# Side-chain replacements in a nanobody designed against RecO

The target is the DNA repair protein RecO from Sphingomonadales, possibly a single domain of it.

Target sequence: MQLTDTALILSALPHGETGAVVRVLTADHGLRAGFVAGGRGRTLRPVLQPGNRVAVSLRGRAASQLPSMTLELLQSRALLAFDPTSAAALDWLTRLTAATLPEADAHPALFTALDGVLNAMDGPIAGWAMGIPRYELLLLTELGFGLDLTTCALTGVREGLAFVSPNSGRAVSAAAVAGTDYRDKLLPLPAFLLTGGSATTDQLGAALRLTAHFLPRLPGLPDQKMRERVLRDLASGG

Starting nanobody, numbered sequentially like the target: QVQLVETGGGLVQPGGSLRLSCTASGFIVWLYEMTWYRQAPGKQRELVAVIDGFFNITNYTDSVRGRFTISRDNTKNMVYLQMNSLKPEDTAVYYCNVYRSKSWGQGTQVTVSS

The two are predicted to dock like this:
């Protein structure tokens, strides 16, 4: 195997005396793992931090061997560590991606979306936090567990979609359940998830609860401690 | 299966306007970065406009900035390109694309001539 690509660092774990096994999300070649010689040394340790954008080269023999990986830093995200909420969000998104994404299958949309959310984290939390539930929805969709938010499950209408069935993941219009006890069994669907605009604090909370309900569909879902920290920070007015 | 169908092209005089539409199937447009490209005869396909899936951030190539507007209607799963103040150099086949996919539709012809 020989390839070169742009990638985002997802994890770096110690291996041997001086090296690391690094997992990256590549722009065009999916999730890849490789051995980085000297990866725990002073030169490479800052390059291997999760969230960094790198130029990556992989070289190896058959697919049964862990390839050798070399890296060049393109964009550091080390400054995100100075804000605890941004650090928690970065940790959550990189761990979620590494834990759930199968190796090698190309997911360029996830690369673009993750890189974009990390770029937005340079700004105020109000400008990027809505990227978290959107990334989670994209991940669910890319792995075949996506929600059906295009039409009402009960009537087929495209307008007035206000809820999601927790069992099926299908949207439901407000009109279809008005005045019924069934409405109380449904998850709220905040409008910004349909329109692509900005979100109020209440809408963001509803979106994060919605995606939290469906994340367990993903095999290998990691613990959500850092996600919960982001949620608490948003609820306390950040 | 991802499919993109472009419509709305036509013949227009300089200074006129057209609105192009892109109907998407097989994916939800607001989850993805969407783009418009154009290809004039004998030239390479070039980027025209981009809309970010998550933040609705738009960007444009310099030659169309201020004249063209990319937008989308997520309820119809459609992307639009509003083209105002059209010039003969805008003559091309216009394509929409989902975030640098290698899969292209047939495009829609825009012809600007006096």
């Amino acid at each position: 195997m020989q390839l070169t690509d742009t990638a985002l660092i997802l994890s770096a774990l110690p291996h041997g005396e001086t090296g690391a096994v690094v997992r990256v999300l590549t722009a065009d070649h999916g999730l890849r793992a490789g051995f980085v010689a000297g990866g725990r040394g002073r030169t490479l340790r800052p390059v291997l931090q999760p969230g960094n954008r790198v130029a990556v080269s992989l070289r190896g023999r058959a697919a049964s061997q862990l390839p050798s990986m070399t890296l060049e830093l393109l964009q550091s995200r080390a400054l995100l560590a100075f804000d605890p909420t941004s650090a928690a969000a970065l940790d959550w998104l990189t761990r979620l991606t590494a834990a759930t994404l199968p190796e090698a299958d190309a997911h360029p949309a996830l690369f673009t979306a993750l890189d974009g959310v990390l770029n937005a984290m340079d700004g105020p939390i109000a400008g990027w936090a809505m990227g978290i539930p959107r990334y989670e929805l994209l991940l669910l969709t890319e792995l075949g567990f996506g929600l059906d938010l295009t039409t009402c499950a009960l009537t087929g209408v495209r307008e007035g979609l206000a809820f999601v069935s927790p069992n099926s993941g299908r949207a439901v219009s407000a009109a279809a359940v008005a005045g019924t006890d069934y409405r109380d069994k449904l998850l709220p669907l905040p409008a910004f998830l349909l329109t692509g605009g900005s979100a109020t604090t209440d809408q963001l909370g509803a979106a994060l609860r919605l995606t939290a309900h469906f994340l367990p569909r993903l095999p290998g879902l990691p613990d959500q401690k850092m996600r919960e920290r982001v949620l608490r920070d948003l609820a306390s007015g950040g | 299966q991802v499919q993109l169908v472009e419509t709305g092209g036509g013949l227009v005089q300089p200074g006129g306007s057209l609105r192009l539409s892109c109907t998407a199937s097989g994916f939800i447009v607001w989850l993805y970065e969407m783009t418009w490209y154009r290809q004039a005869p004998g030239k390479q396909r070039e980027l025209v406009a981009v809309i970010d899936g998550f933040f609705n951030i738009t960007n444009y190539t310099d030659s169309v900035r201020g004249r063209f507007t990319i937008s989308r209607d997520n309820t119809k799963n459609m992307v639009y390109l509003q083209m105002n103040s059209l010039k003969p150099e805008d003559t091309a086949v216009y394509y929409c694309n989902v975030y640098r996919s290698k899969s292209w539709g047939q495009g829609t012809q825009v012809t600007v001539s006096s």

Every structure here, and every gain, loss or tie, is a computational estimate rather than a measurement.

## Step 1: serine in place of Trp30, glycine in place of Asn56

In the nanobody's CDR1, Trp30 lay against target Leu137 and Leu193, hydrogen bonding to the latter's backbone. Asn56, in CDR2, bonded to the backbone of target Gly196. The predicted verdict was neutral, so the starting design remained the incumbent. Gly56 made no lasting contact, but Ser30 hydrogen bonded to target Arg134 and the Leu194 backbone, perhaps offsetting the losses.

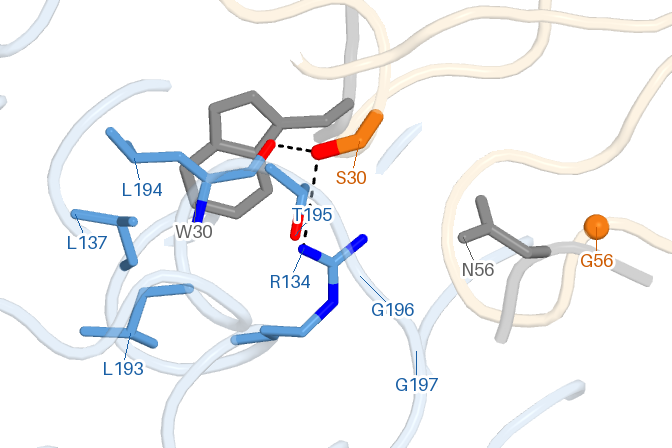
Serine at 30 and glycine at 56 near target Arg134, Leu193 and Gly196, with old side chains gray, new ones orange and target residues blue. These views use one predicted model apiece and draw its polar contacts as dashes; the text goes by what most predictions agree on, which may be fewer bonds.

## Step 2: leucine in place of Ile28

Ile28, in CDR1, only grazed target Leu147. One would expect the variant to bind about as tightly as the incumbent, which stayed. Leucine also brushed target Leu149 and Thr150, probably too lightly to matter.

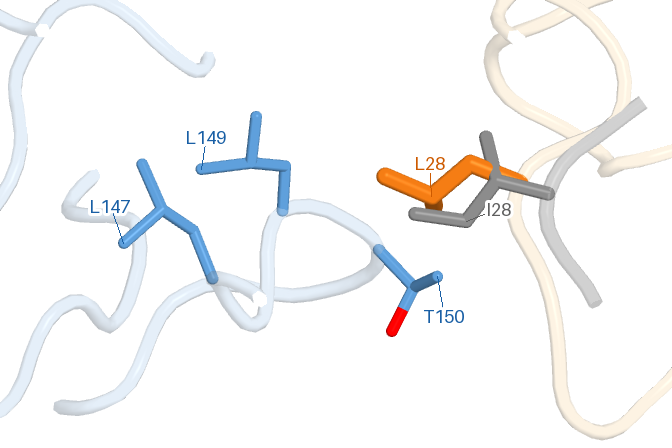
Leucine at 28 beside target Leu147, Leu149 and Thr150.

## Step 3: valine in place of Phe54, histidine in place of Phe55

In CDR2, Phe54 nestled among target Ala113, Val117, Arg134, Tyr135 and Leu138, while Phe55 covered Val117, Ala120, Trp128, Met130 and Gly131. The predicted outcome was a large loss of binding. No reliable pose emerged. Smaller or more polar side chains may have covered this mostly nonpolar, helical surface poorly.

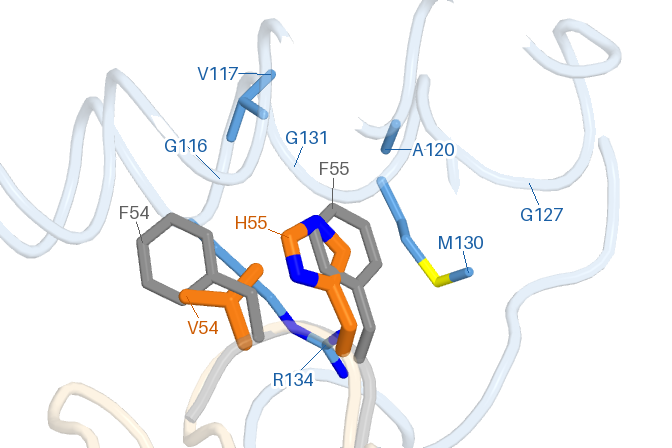
Valine at 54 and histidine at 55, laid onto the earlier pose near target Val117, Ala120 and Arg134.

## Step 4: valine in place of Leu31 and of Phe55

CDR1's Leu31 rested on target Leu137, Leu138 and Thr141, and Phe55 on the patch around Val117. The computed verdict was a heavy loss. The variant could not be placed with confidence. Valine kept the nonpolar character but perhaps lacked the reach at either site or both.

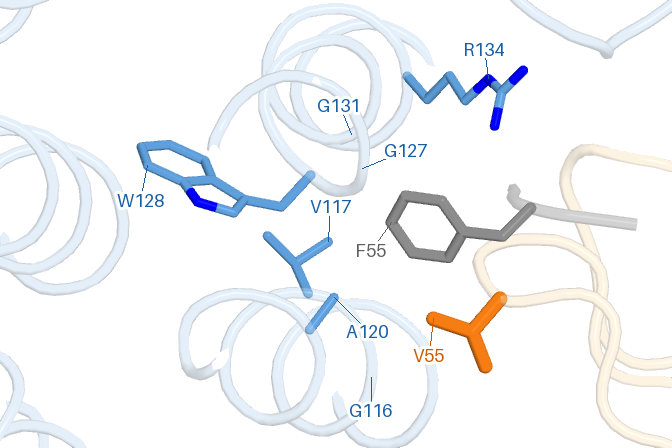
Valine at 55 near target Val117, Ala120 and Gly131.

## Step 5: serine in place of Leu31, aspartate in place of Tyr32, tryptophan in place of Phe55

Between the sites held by Leu31 and Phe55 and the target's Glu142, the contacts were largely nonpolar: CDR1's Tyr32 touched target Ala109 and Leu138, besides hydrogen bonding to Glu142. One would expect far weaker binding than the incumbent's. The pose was uncertain. Lost nonpolar surface, an acid near Glu142 and a bulkier ring could each have contributed.

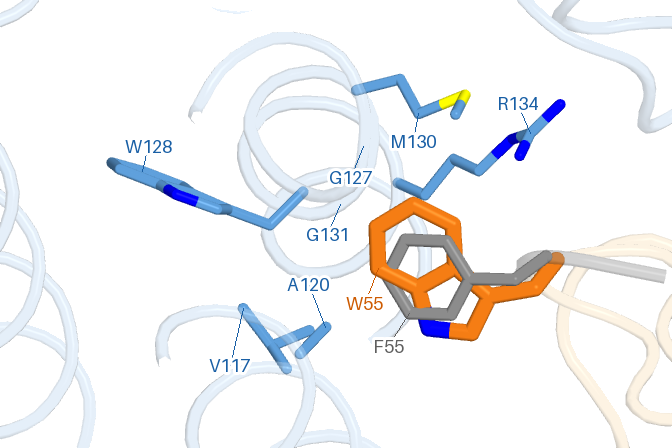
Tryptophan at 55, laid onto the earlier pose near target Val117, Ala120 and Trp128.

## Step 6: alanine in place of Leu31, tyrosine in place of Glu33

Leu31 sat on target Leu137 and Leu138, whereas Glu33, also in CDR1, skimmed target Thr112. The modelled outcome was a steep fall in binding. Without a dependable pose, a gap left by alanine could not be distinguished from crowding by tyrosine.

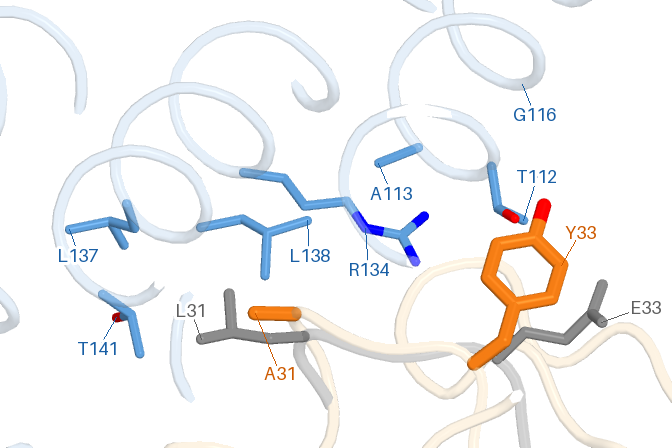
Alanine at 31 and tyrosine at 33 near target Thr112, Leu137 and Leu138.

## Step 7: glutamine in place of Phe54

Phe54 occupied the hollow between target Val117, Tyr135 and Leu138. The predicted verdict on this lone replacement was a large loss. No trustworthy pose was found, suggesting that a flexible, polar amide could not stand in for the ring.

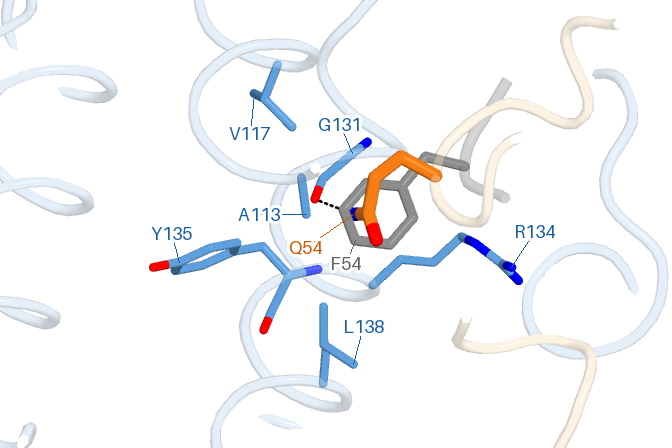
Glutamine at 54 among target Val117, Tyr135 and Leu138.

## Step 8: arginine in place of Tyr32

Tyr32 combined packing on target Ala109 and Leu138 with its bond to Glu142. One would expect this variant to bind more weakly than the incumbent, still the starting design. Arginine formed a salt bridge with Glu142 and kept Leu138, but left Ala109. Charge pairing apparently did not make up for the ring's fit.

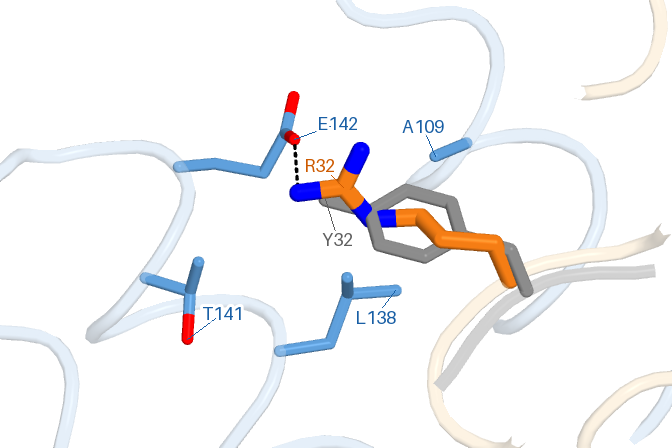
Arginine at 32 beside target Ala109, Leu138 and Glu142.

## Step 9: leucine in place of Ile28, serine in place of Trp30, glutamine in place of Asp52

Ile28 skirted target Leu147, Trp30 leaned on target Leu137 and Leu193, and CDR2's Asp52 had no stable partner. The predicted outcome was a gain in binding, and this variant became the incumbent.

Leu28 packed against target Leu149, Thr150 and Leu194. Ser30 hydrogen bonded to Arg134 and the Leu194 backbone and touched Thr195, while Gln52 grazed Thr112 and Gly116. The first two replacements had appeared in neutral steps, so either glutamine or the combination may have been responsible.

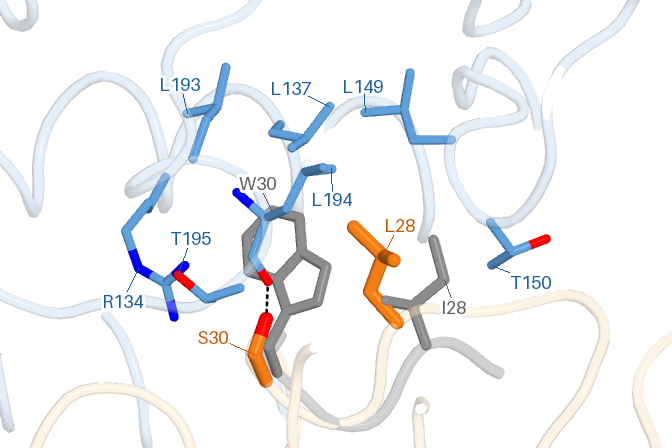
Leucine at 28 and serine at 30 near target Arg134, Leu149 and Leu194.

## Step 10: arginine in place of Tyr32, methionine in place of Phe55

Tyr32 still bonded to target Glu142, and Phe55 now covered target Gly116, Val117 and Ala120. The computed verdict was a large loss against the new incumbent. No pose was credible. Arginine had already been unfavorable alone, and flexible methionine may have compounded the damage.

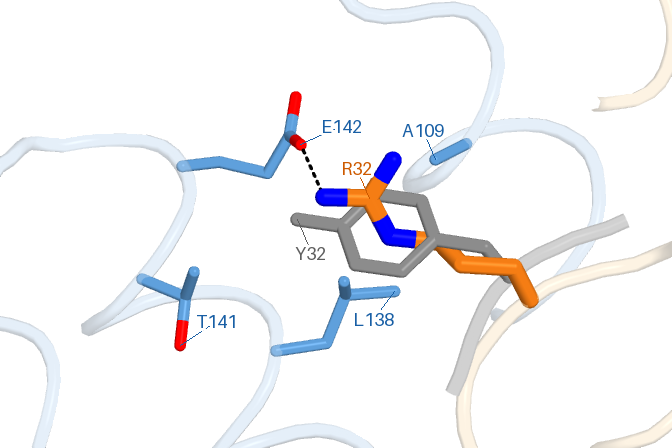
Arginine at 32 near target Ala109, Leu138 and Glu142.

## Step 11: serine in place of Gly26, aspartate in place of Ser30

Gly26, in CDR1, lightly touched target Thr150, and Ser30 linked target Arg134 with Leu194 and Thr195. One would expect this variant to bind much more weakly. Asp30 gained a salt bridge to Arg134 but let go of Leu194 and Thr195, and Ser26 held no contact. Those lost links, or the loss of glycine's flexibility, might explain the result.

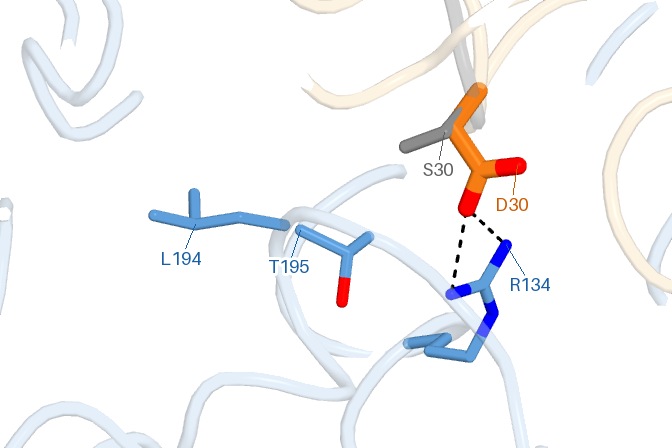
Aspartate at 30 beside target Arg134, Leu194 and Thr195.

## Step 12: tryptophan in place of Phe54

Phe54 filled its hollow beside target Val117 and Tyr135. The predicted outcome was a sharp loss of binding. Tryptophan kept the same partners and added target Gly131, but the nanobody's Phe55 lost Val117, and its Leu28 and Arg100 also shed contacts. The larger ring probably nudged the binder out of its fit.

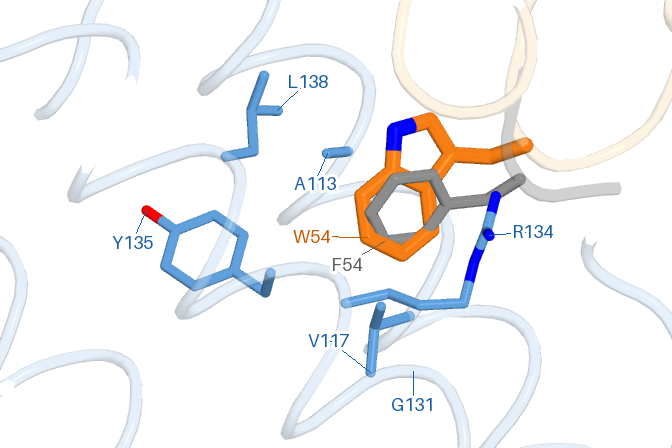
Tryptophan at 54 among target Val117, Gly131, Tyr135 and Leu138.

## Step 13: phenylalanine in place of Val29

Val29, in CDR1, had no persistent contact with the target. The predicted verdict was a gain, making this the incumbent. Phe29 had none either, so direct contacts did not explain it. It may have reshaped the loop: the binder's Ser30 added a hydrogen bond to target Arg134, Thr75 reached Thr195 and Tyr99 reached Pro108, although Leu28 lost Thr150 and Leu194.

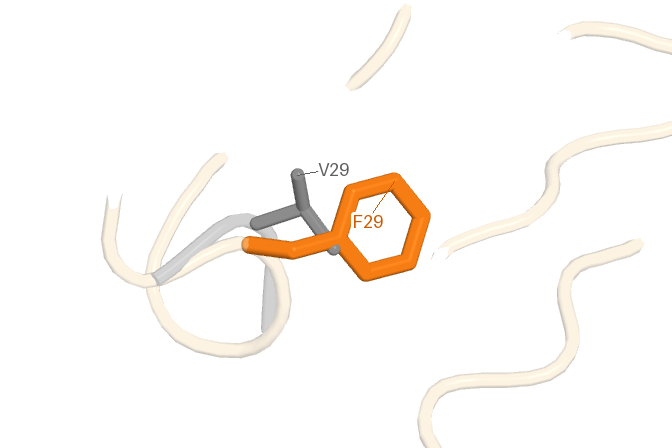
Phenylalanine at 29, with no target residue close enough to draw.

## Step 14: histidine in place of Tyr32

Tyr32 lay on target Ala109 and Leu138, hydrogen bonded to Glu142. One would expect far weaker binding than the incumbent's. Histidine merely brushed Leu138 and Glu142, its shorter side chain seemingly unable to supply either the packing or the bond.

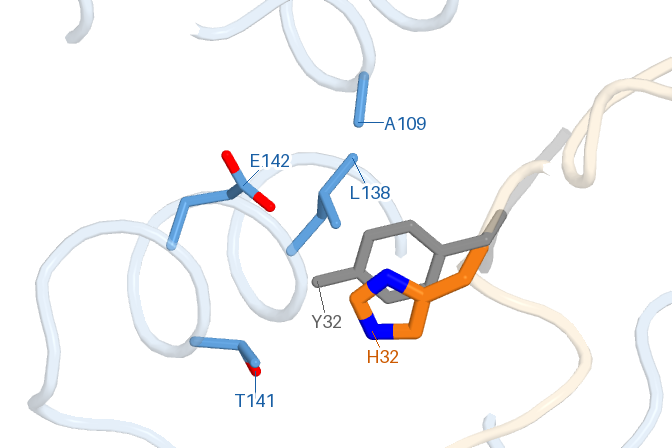
Histidine at 32 near target Ala109, Leu138 and Glu142.

## Step 15: aspartate in place of Glu33, glycine in place of Asn56

Glu33 grazed target Thr112, and Asn56 by now had no steady partner. The computed outcome was a gain in binding, and both replacements entered the incumbent. Asp33 hydrogen bonded to Thr112, which the binder's Gln52 no longer packed against, and Gly56 stayed free. The shorter acid plausibly suited the threonine hydroxyl, though neither replacement was tested alone.

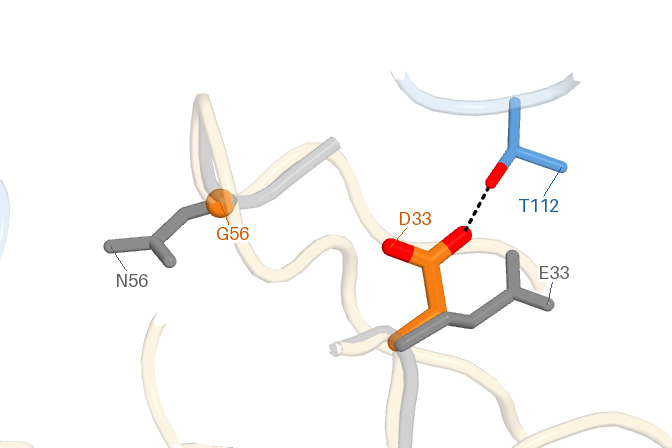
Aspartate at 33 and glycine at 56, with target Thr112.

## Step 16: phenylalanine in place of Leu28, arginine in place of Tyr32

Leu28 touched target Leu137 and Leu149, while Tyr32 held target Ala109, Leu138 and Glu142. The predicted verdict was a large loss. Phe28 added Leu194, but Arg32 retained only Ala109, and the binder's Ser30 lost a bond to Arg134. Removing tyrosine was again a likely cause, though Phe28 may have contributed.

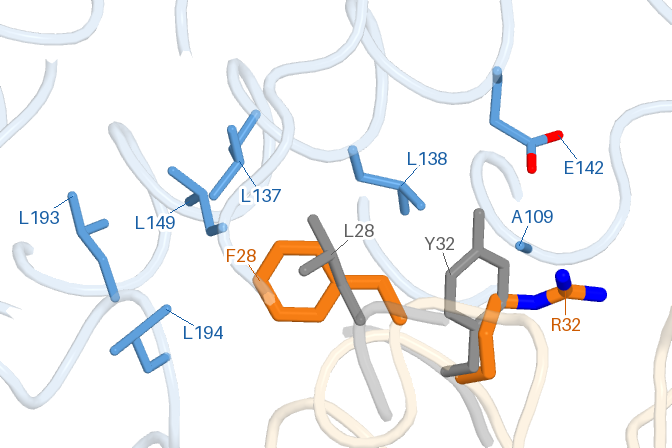
Phenylalanine at 28 and arginine at 32 near target Ala109, Glu142, Leu149 and Leu194.

## The resulting design

The best design came from step 15, carrying Leu28, Phe29, Ser30, Asp33, Gln52 and Gly56. It was predicted to bind far better than the start, with a confidently modelled interface.

Final sequence: QVQLVETGGGLVQPGGSLRLSCTASGFLFSLYDMTWYRQAPGKQRELVAVIQGFFGITNYTDSVRGRFTISRDNTKNMVYLQMNSLKPEDTAVYYCNVYRSKSWGQGTQVTVSS

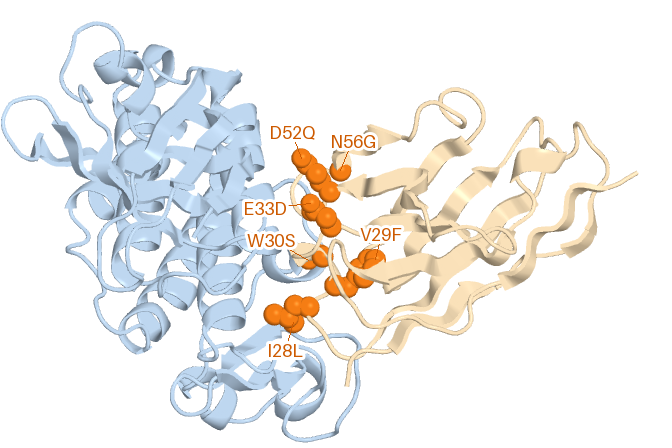
The final complex, with the target pale blue, the binder pale orange and side chains differing from the start as orange spheres.

## What RecO asks of a binder

The predictions favored a nonpolar core against the target's helices. Binder position 54 needed phenylalanine, with glutamine and tryptophan both faring badly. Position 32 preferred tyrosine, which both packed and bonded to target Glu142. Leu31 and Phe55 also seemed worth keeping, although neither was replaced alone.

Around that core, the favored design had serine at 30 linking target Arg134 and Leu194, aspartate at 33 bonding to Thr112, leucine at 28 beside Leu149, and phenylalanine at 29 acting indirectly. The predictions argued against shrinking or enlarging the core side chains, and against trading well-fitted contacts for a salt bridge.